# Editing an antibody Fv against a Megasphaera crAss001_48 related protein

Target, the crAss001_48 related protein from Megasphaera: MKDYIYRMMDERKDLATKAYALANFLSNTPIVLNDTEKYLMHEQLEIMNRYIDILDARIDNALLKEQKEDEK

Starting Fv (H: heavy, L: light, each numbered sequentially; unprefixed residues are the target's): VH: QVQLVQSGAEVKKPGESVKVSCKASGYAFTIFSIHWVRQAPGQGLEWMGWIRPNRGTTQYNEKFKGRVTITADKSTSTAYMELSSLRSEDTAVYYCAREFFPLDYWGQGTTVTVSS VL: DIQMTQSPSSLSASVGDRVTITCKASQNIHKYLAWYQQKPGKAPKLLISSADDLESGVPSRFSGSGSGTDFTLTISSLQPEDFATYFCQQYFSRRATFGQGTKVEIK

Predicted structure:
Amino acid sequence: MKDYIYRMMDERKDLATKAYALANFLSNTPIVLNDTEKYLMHEQLEIMNRYIDILDARIDNALLKEQKEDEK
Amino acid sequence: QVQLVQSGAEVKKPGESVKVSCKASGYAFTIFSIHWVRQAPGQGLEWMGWIRPNRGTTQYNEKFKGRVTITADKSTSTAYMELSSLRSEDTAVYYCAREFFPLDYWGQGTTVTVSS
Amino acid sequence: DIQMTQSPSSLSASVGDRVTITCKASQNIHKYLAWYQQKPGKAPKLLISSADDLESGVPSRFSGSGSGTDFTLTISSLQPEDFATYFCQQYFSRRATFGQGTKVEIK
């Protein structure tokens, strides 16, 4: 297994953990956020979500590619 | 509190289809994948596929390719698994589970019985 | 796909016994291995993630070890509520695969 695949998996795990924490904060915080804070945090969450999607796709593709190489 | 609540038991005949729902609550539905896993009576766990609700991306176990369709409705935080062309060997309990390294929360299961 | 092989398929034990269950992966999965407990009529419950990380609320008598291809679940002193079926699962690939299960029964 190539090292970059493990790094992507670790990065995906870290990012998902942080995205979950941010989503939970936005849903449950007793703190009153101004409109700018709400907007930027929701934008941050959307970007993190998209990044997770790309990492998942890259990991899937990398694992499939290694499987095919091993079959040769 | 994270919760996955599945639709009720189904009795079907061979050749029919079944659609099982999985309603998520207590977490941000779009961030984590939902997996579908089934268990035939007295058997182990068999992975069917997953969906990432954010963009609707899926991956299926090839065993079920062509018969299984997994979807999600973000507005209701609900995932669905539809299995078509049912056979007697599809009799099983069907589970949905949230993926957060690994499958950390599971639905209660939906019994699907396929009999003539 | 990554094959997961559990042993034994069943065992009989008494309350207070030390129980060891093993799981072997067909390729290196590093520490991306989970253990689940399943009681009859219930969904699996996650016990251990990352091979050795106890989930919140899981009794300390449960422990996991291993990396690479060989993994072990240990129950240090079996309790009445521990009679169940145990599954390992690899999550190195998102195409999840499970061991066939180990049924722990009353002796």
């Amino acid at each position: 297994m190539k090292d970059y695949i493990y790094r992507m998996m670790d990065e995906r795990k870290d990012l998902a953990t942080k995205a979950y924490a941010l989503a939970n904060f936005l849903s449950n915080t007793p703190i009153v956020l101004n409109d700018t804070e709400k907007y930027l945090m929701h934008e941050q969450l959307e970007i993190m979500n998209r990044y997770i999607d790309i990492l998942d796709a890259r990991i899937d593709n990398a694992l499939l590619k290694e499987q095919k190489e091993d079959e040769k | 509190q994270v919760q996955l609540v599945q639709s009720g038991a189904e009795v079907k005949k061979p050749g029919e289809s079944v659609k099982v729902s999985c309603k998520a609550s207590g977490y941000a539905f779009t961030i984590f994948s939902i997996h579908w896993v089934r268990q035939a009576p007295g058997q182990g766990l068999e992975w069917m596929g997953w969906i990432r609700p954010n963009r609707g991306t899926t991956q299926y176990n090839e065993k079920f390719k062509g018969r299984v369709t997994i979807t999600a409705d973000k507005s209701t935080s609900t995932a669905y698994m539809e299995l078509s062309s049912l056979r007697s060997e599809d009799t099983a309990v069907y589970y949905c589970a949230r993926e957060f390294f690994p499958l950390d929360y599971w639905g209660q299961g939906t019994t699907v019985t396929v009999s003539s | 796909d990554i094959q997961m092989t559990q042993s034994p398929s069943s065992l009989s034990a008494s309350v207070g016994d030390r129980v060891t269950i093993t799981c072997k992966a067909s390729q290196n999965i590093h520490k991306y291995l989970a253990w689940y407990q399943q009681k009859p009529g219930k969904a699996p419950k996650l016990l251990i993630s990352s091979a050795d990380d106890l989930e919140s609320g899981v009794p300390s008598r449960f422990s996991g070890s291993g990396s690479g291809t060989d993994f072990t679940l240990t129950i240090s002193s079996l309790q009445p509520e521990d009679f169940a079926t145990y599954f390992c699962q690899q999550y190195f690939s998102r195409r999840a695969t499970f061991g066939q299960g180990t049924k722990v029964e009353i002796k």

None of these binders was made or tested; all structures and binding effects are predictions.

## 1. H:R98P/H:F101W

For the H:R98P/H:F101W variant, predicted affinity declined sharply from that of the parent (the best design so far), which was kept. In CDR-H3, H:R98 had grazed Y20, while H:F101 lay against R12, K13 and A16. The variant could not be placed reliably. Proline may have distorted the loop, or tryptophan crowded the helix.

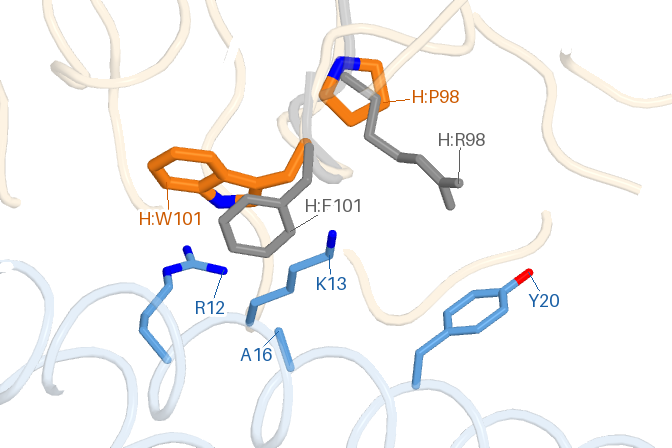
H:R98P/H:F101W overlaid on the parent's pose near R12, K13, A16 and Y20, with old side chains gray, new ones orange and target residues blue. Here and below, any dashes link polar atoms that lie close in one sampled model; the description keeps to bonds found in a majority of the models.

## 2. H:T30H

The modelled interaction between the target and the H:T30H variant suffered badly, and the parent stayed. H:T30, in CDR-H1, had only brushed N49, which hardly explains why histidine left the candidate without a dependable pose.

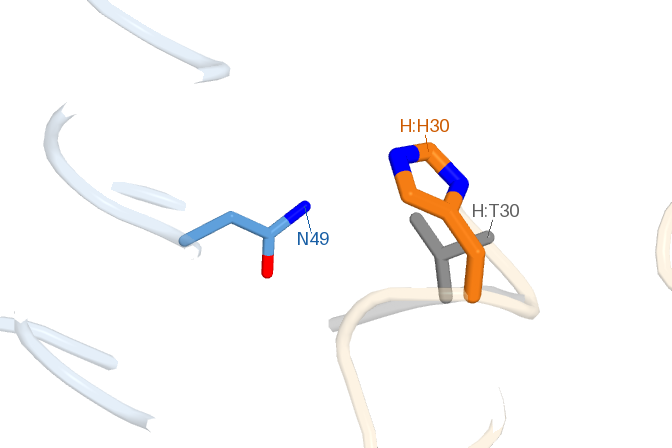
H:T30H overlaid on the parent's pose near N49.

## 3. H:F32I

The H:F32I variant was predicted to engage the target more strongly than the parent did, and replaced it. Isoleucine preserved this CDR-H1 position's contact with Y20. H:R98 gained a hydrogen bond to Y20, while H:F101 lost touch with R12. The smaller hydrophobic side chain may have given the arginine room to reach the tyrosine.

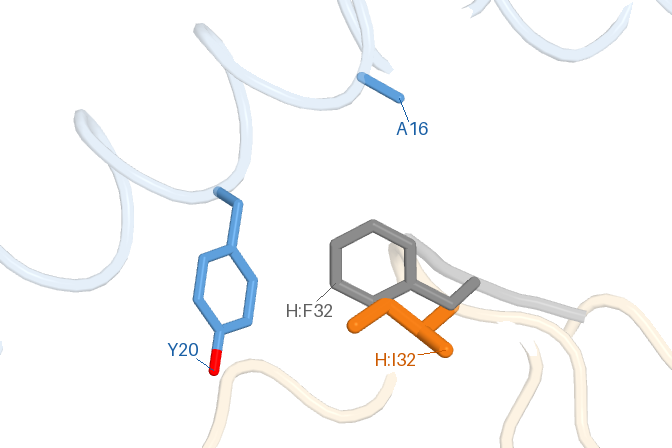
H:F32I with A16 and Y20.

## 4. L:K31D/L:F92L

The verdict on L:K31D/L:F92L was improved predicted binding, making it the new parent. Neither residue at L:31, in CDR-L1, made lasting target contact. In CDR-L3, leucine kept the phenylalanine's contacts with M9 and L63 and also reached M1. A flexible aliphatic side chain plausibly suited this greasy patch, though the charge reversal could also have contributed.

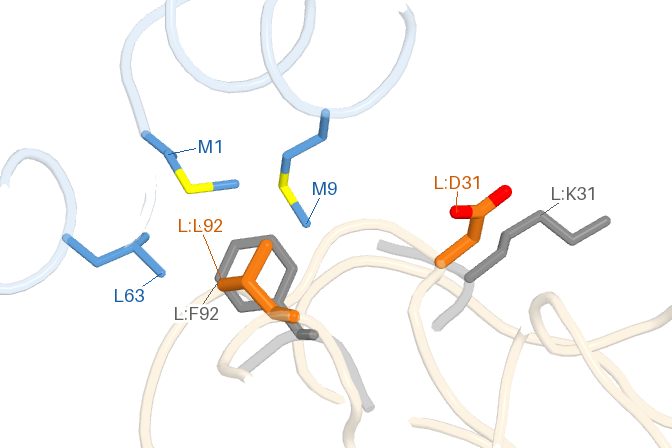
L:K31D/L:F92L with M1, M9 and L63.

## 5. H:R52E/H:F100I

H:R52E/H:F100I sent predicted binding far below the parent's and was discarded. In CDR-H2, H:R52 had formed a salt bridge with D53, hydrogen-bonded to N49 and rested against I52. In CDR-H3, H:F100 had covered A16 and Y20. No reliable pose emerged. Glutamate would likely repel D53, and isoleucine offered less surface than the ring.

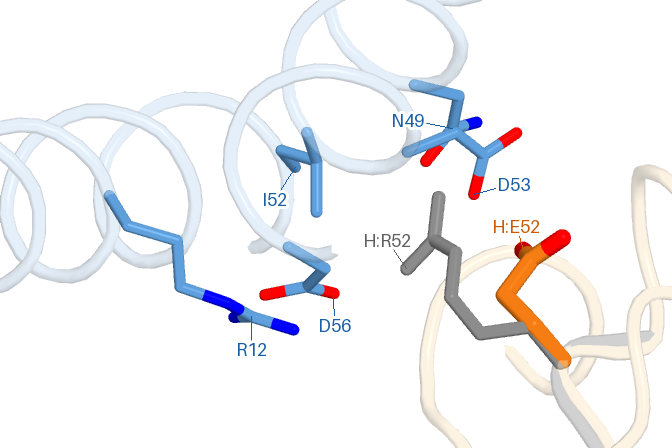
H:R52E overlaid on the parent's pose near R12, N49, I52, D53 and D56.

## 6. H:R52I

For H:R52I alone, computed affinity fell steeply, so the parent stood. Isoleucine merely skimmed D53, giving up the salt bridge and the bonds to N49, and H:N54 lost its hydrogen bond to D53. New contacts elsewhere, including L:S93 with D60, did not compensate. The arginine's polar network apparently outweighed any repulsion from nearby R12.

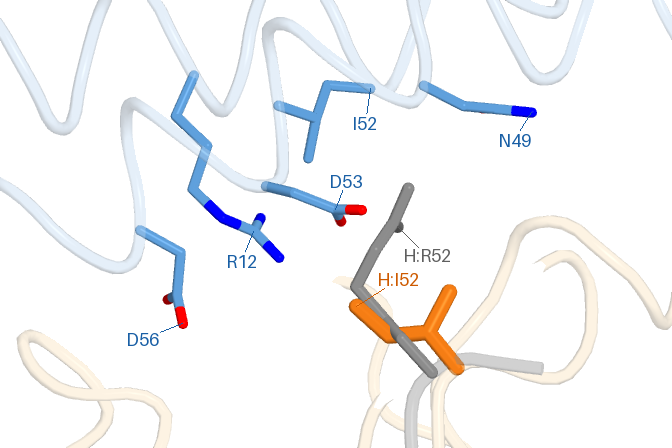
H:R52I with R12, N49, I52, D53 and D56.

## 7. H:N54D/H:R55Y

The predicted interaction suffered greatly with H:N54D/H:R55Y, and this CDR-H2 pair was dropped. H:N54 had hydrogen-bonded to D53, whereas aspartate only grazed N49. Tyrosine kept the contact with R50, removed the like-charge pairing and hydrogen-bonded to E46. That looked favorable, making the new acid near D53 the likelier problem.

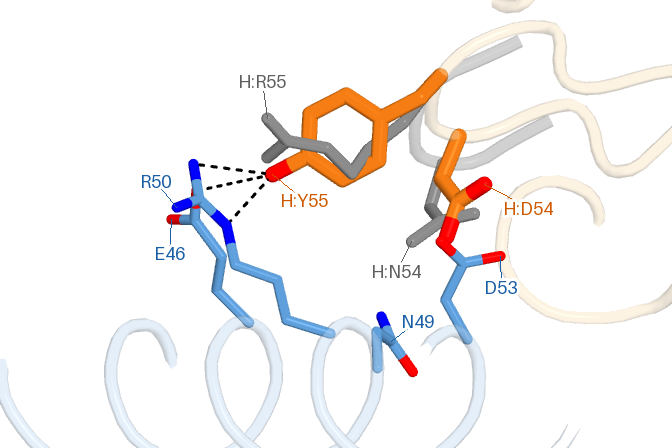
H:N54D/H:R55Y with E46, N49, R50 and D53.

## 8. H:A28H/L:R94H

The H:A28H/L:R94H variant engaged the target less strongly than the parent in the prediction and was set aside. H:28, in CDR-H1, touched A23 either way. In CDR-L3, histidine replaced a salt bridge to D56 with faint contacts, probably being too short and weakly charged. H:R52 picked up D56, but its hydrogen bonds to N49 vanished, as did that between H:N54 and D53.

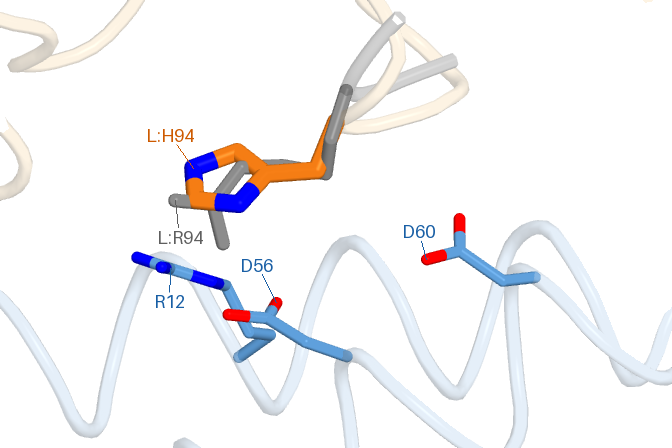
L:R94H with R12, D56 and D60.

## 9. H:I31Y/H:R55Y

H:I31Y/H:R55Y came out with improved predicted binding and became the parent. In CDR-H1, H:I31 had touched A19, Y20 and N49; tyrosine instead lay against L45 and N49 and hydrogen-bonded to E46. H:Y55 again bonded to E46 and leaned on R50. H:R98 settled against Y20, although H:R52 lost contact with I52. Both tyrosines plausibly helped by pairing a broad ring with a hydroxyl, but neither was tried alone.

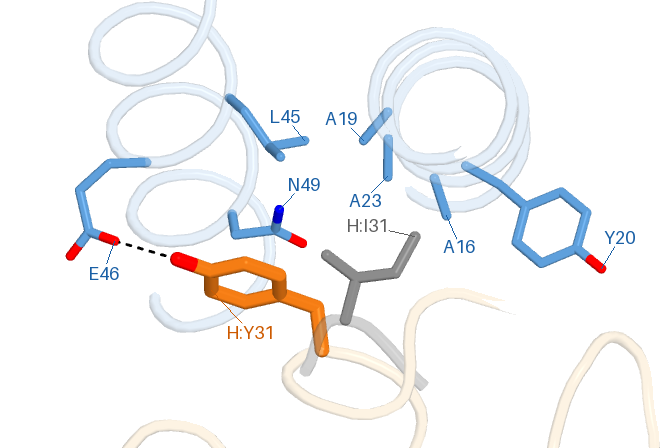
H:I31Y with A19, Y20, L45, E46 and N49.

## 10. H:S33P

With H:S33P, predicted binding was far down on the parent, which remained. Neither residue at this CDR-H1 position made steady target contact, and losing the contact between L:L92 and M1 explained little. Proline may have strained the loop's backbone.

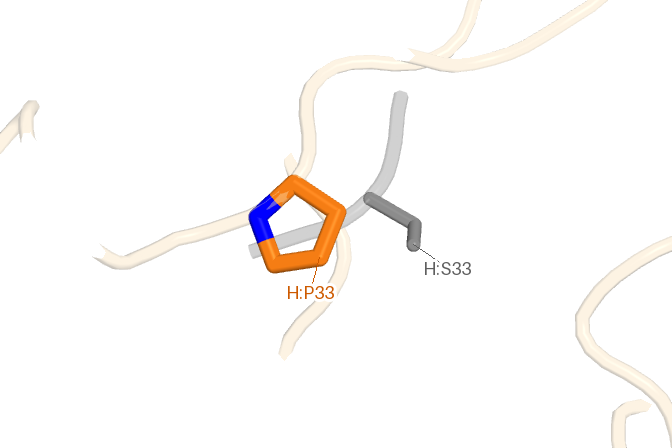
H:S33P, with no target residue close enough to draw.

## 11. H:I32F/H:F100Y

For H:I32F/H:F100Y, predicted affinity declined heavily, and the pair was rejected. The restored H:F32 touched A23 as well as Y20, while H:Y100 kept Y20 but lost A16. The pose shifted, separating H:Y27 from Y20 and H:Y31 from N49. Added bulk around Y20 may have displaced the binder.

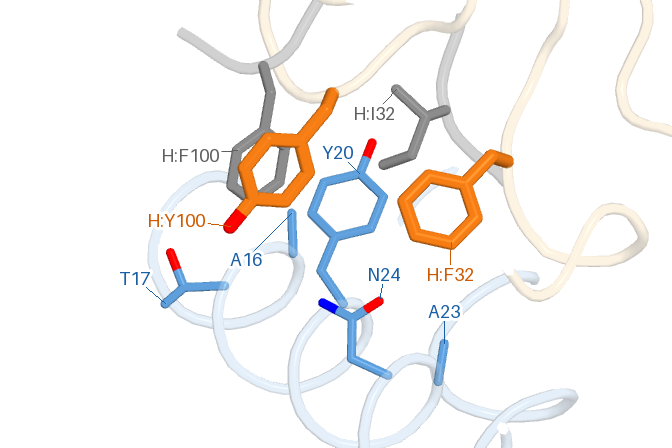
H:I32F/H:F100Y with A16, T17, Y20, A23 and N24.

## 12. H:N54S/H:F100Y

The computed interaction with the H:N54S/H:F100Y variant suffered severely, leaving the parent in place. Serine hydrogen-bonded to E46 instead of D53, and H:Y31 reached H42 in a shifted pose. H:Y100 again lost A16, suggesting that its hydroxyl fitted poorly here, although this edit was never isolated.

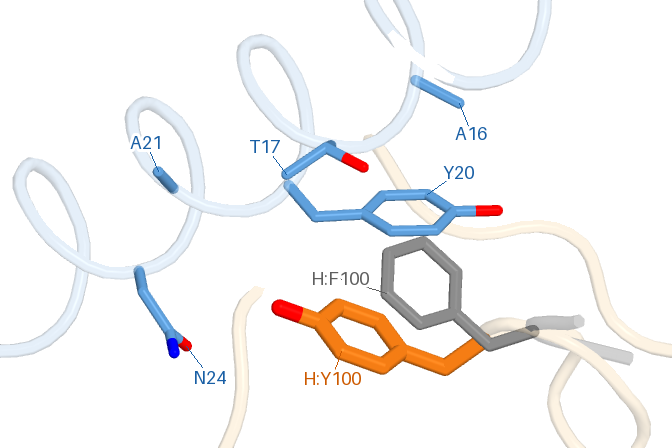
H:F100Y with A16, T17, Y20, A21 and N24.

## 13. H:I32A/H:F100K

The H:I32A/H:F100K variant was expected to engage the target far less strongly than the parent and went no further. Both original residues had rested against Y20, and their replacements yielded no trustworthy pose. Alanine probably left a gap, while lysine brought charge to a largely nonpolar surface.

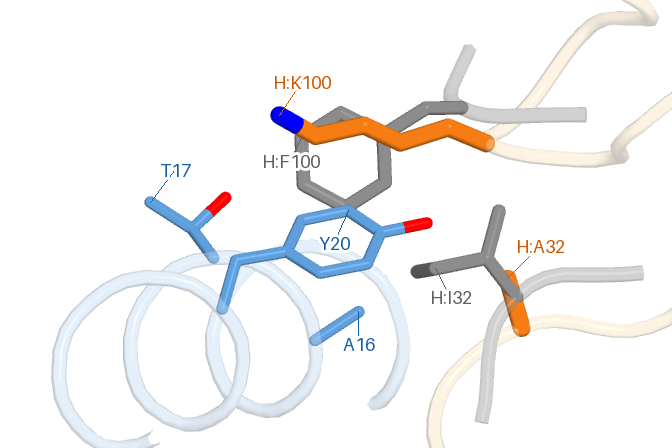
H:I32A/H:F100K with A16, T17 and Y20.

## 14. H:R52N/L:L92N

The result for H:R52N/L:L92N was much poorer predicted binding, so the parent was retained. The complex could not be modelled with confidence. Asparagine could not reproduce the salt bridge from H:R52 to D53, and was presumably too polar to replace L:L92 against M1, M9 and L63.

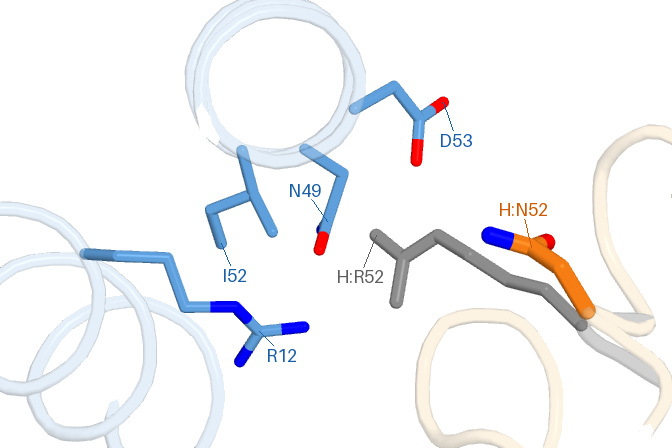
H:R52N overlaid on the parent's pose near R12, N49, I52 and D53.

## 15. H:Y27E/L:Y32D

H:Y27E/L:Y32D brought predicted binding below the parent's and was not kept. In CDR-H1, glutamate exchanged ring contact with Y20 for a hydrogen bond. In CDR-L1, aspartate gave up Y6 and M9 for a salt bridge with K13. The pose moved, and H:N54 lost D53. The new polar bonds apparently did not repay the lost aromatic packing.

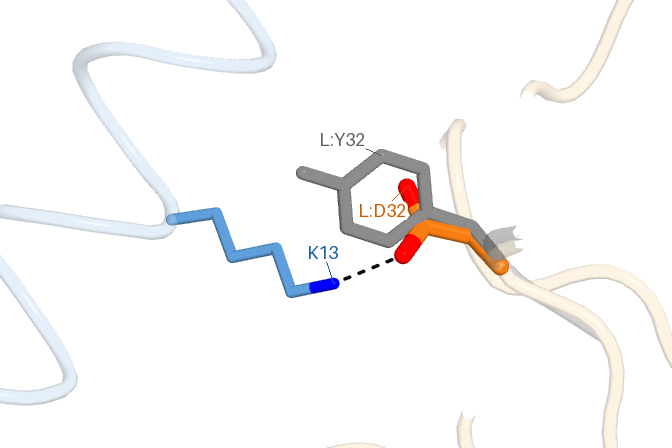
L:Y32D with K13, the parent overlaid on the new pose.

## 16. H:R52L

For the H:R52L variant, modelled affinity dropped sharply, and the parent held. Leucine made only glancing contact with N49 and D53, and H:N54 again lost its hydrogen bond. L:R94 formed a salt bridge to D53 without rescuing the candidate. As with isoleucine, a hydrophobic side chain seemed unable to do the arginine's job.

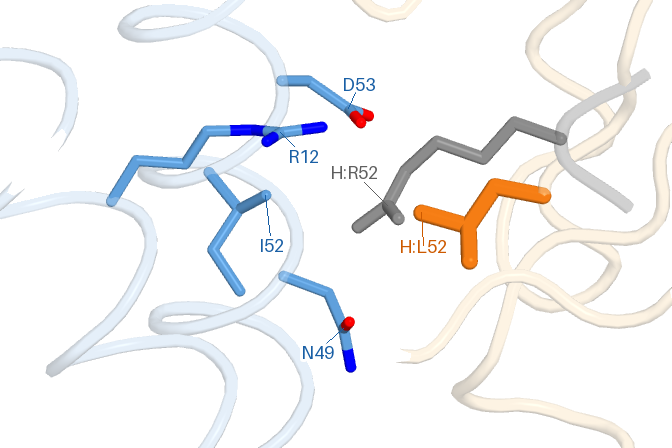
H:R52L with R12, N49, I52 and D53.

## 17. H:Y31W/H:F101L

The predicted interaction suffered greatly with H:Y31W/H:F101L, and neither edit was adopted. Tryptophan spread across A23, H42, L45 and E46 but lacked the tyrosine's hydrogen bond to E46. H:L101 still touched K13 and A16. The pose shifted and H:R52 lost its bond to N49, perhaps because the larger ring pushed the binder aside.

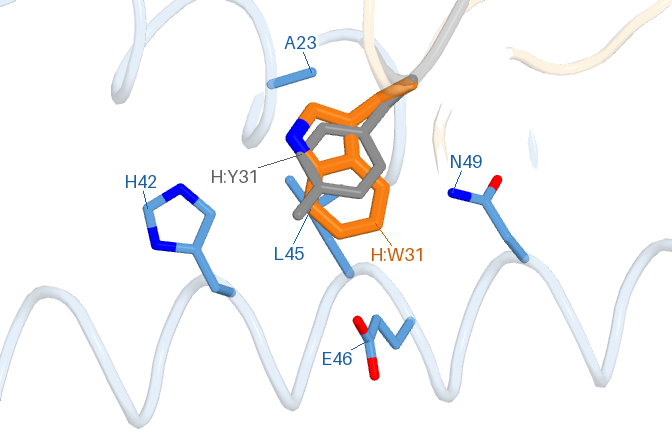
H:Y31W with A23, H42, L45, E46 and N49, the parent overlaid on the new pose.

## 18. H:F100V/L:L92Y

The H:F100V/L:L92Y variant was computed to engage the target far less strongly than the parent, which stayed. No credible pose was found. Valine may have been too small to span A16 and Y20, and tyrosine too bulky or polar for the patch of M1, M9 and L63.

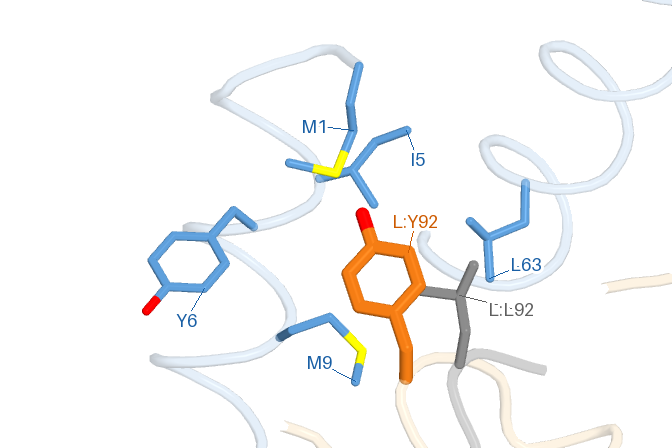
L:L92Y with M1, I5, Y6, M9 and L63.

## The final design and what the target wants

Candidate 9 was the best overall, carrying H:I31Y/H:F32I/H:R55Y/L:K31D/L:F92L. Its predicted binding was far better than the starting design's, with moderate confidence in the interface.

Final sequence: VH: QVQLVQSGAEVKKPGESVKVSCKASGYAFTYISIHWVRQAPGQGLEWMGWIRPNYGTTQYNEKFKGRVTITADKSTSTAYMELSSLRSEDTAVYYCAREFFPLDYWGQGTTVTVSS VL: DIQMTQSPSSLSASVGDRVTITCKASQNIHDYLAWYQQKPGKAPKLLISSADDLESGVPSRFSGSGSGTDFTLTISSLQPEDFATYFCQQYLSRRATFGQGTKVEIK

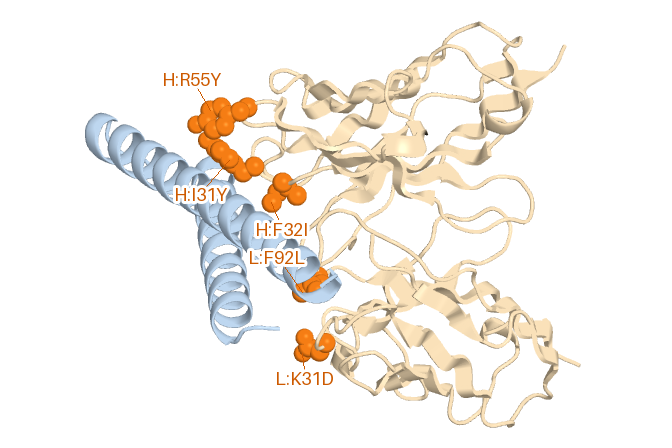
The final complex, with the target pale blue, the binder pale orange and side chains that differ from the start as orange spheres.

The predictions favored positive or hydrogen-bonding side chains along the target's acidic stretch. Arginine at H:52, bonding to D53 and N49, had the clearest support. H:N54 also bonded to D53, L:R94 paired with D56 and D60, and tyrosines at H:31 and H:55 reached E46.

Elsewhere they favored well-fitted nonpolar contact. H:Y27, H:I32 and H:F100 surrounded Y20, with H:R98 adding a hydrogen bond. H:F101 covered K13 and A16, L:H30 and L:Y32 met Y6, and L:L92 lay against M1, M9 and L63.

The predictions argued against replacing H:R52, or introducing proline at H:33 or histidine at H:30. Less directly, since these edits came in pairs, they discouraged acids near D53, any of the tested substitutes for H:F100, extra bulk at H:Y31, H:I32 or L:L92, and trading hydrophobic packing for charge.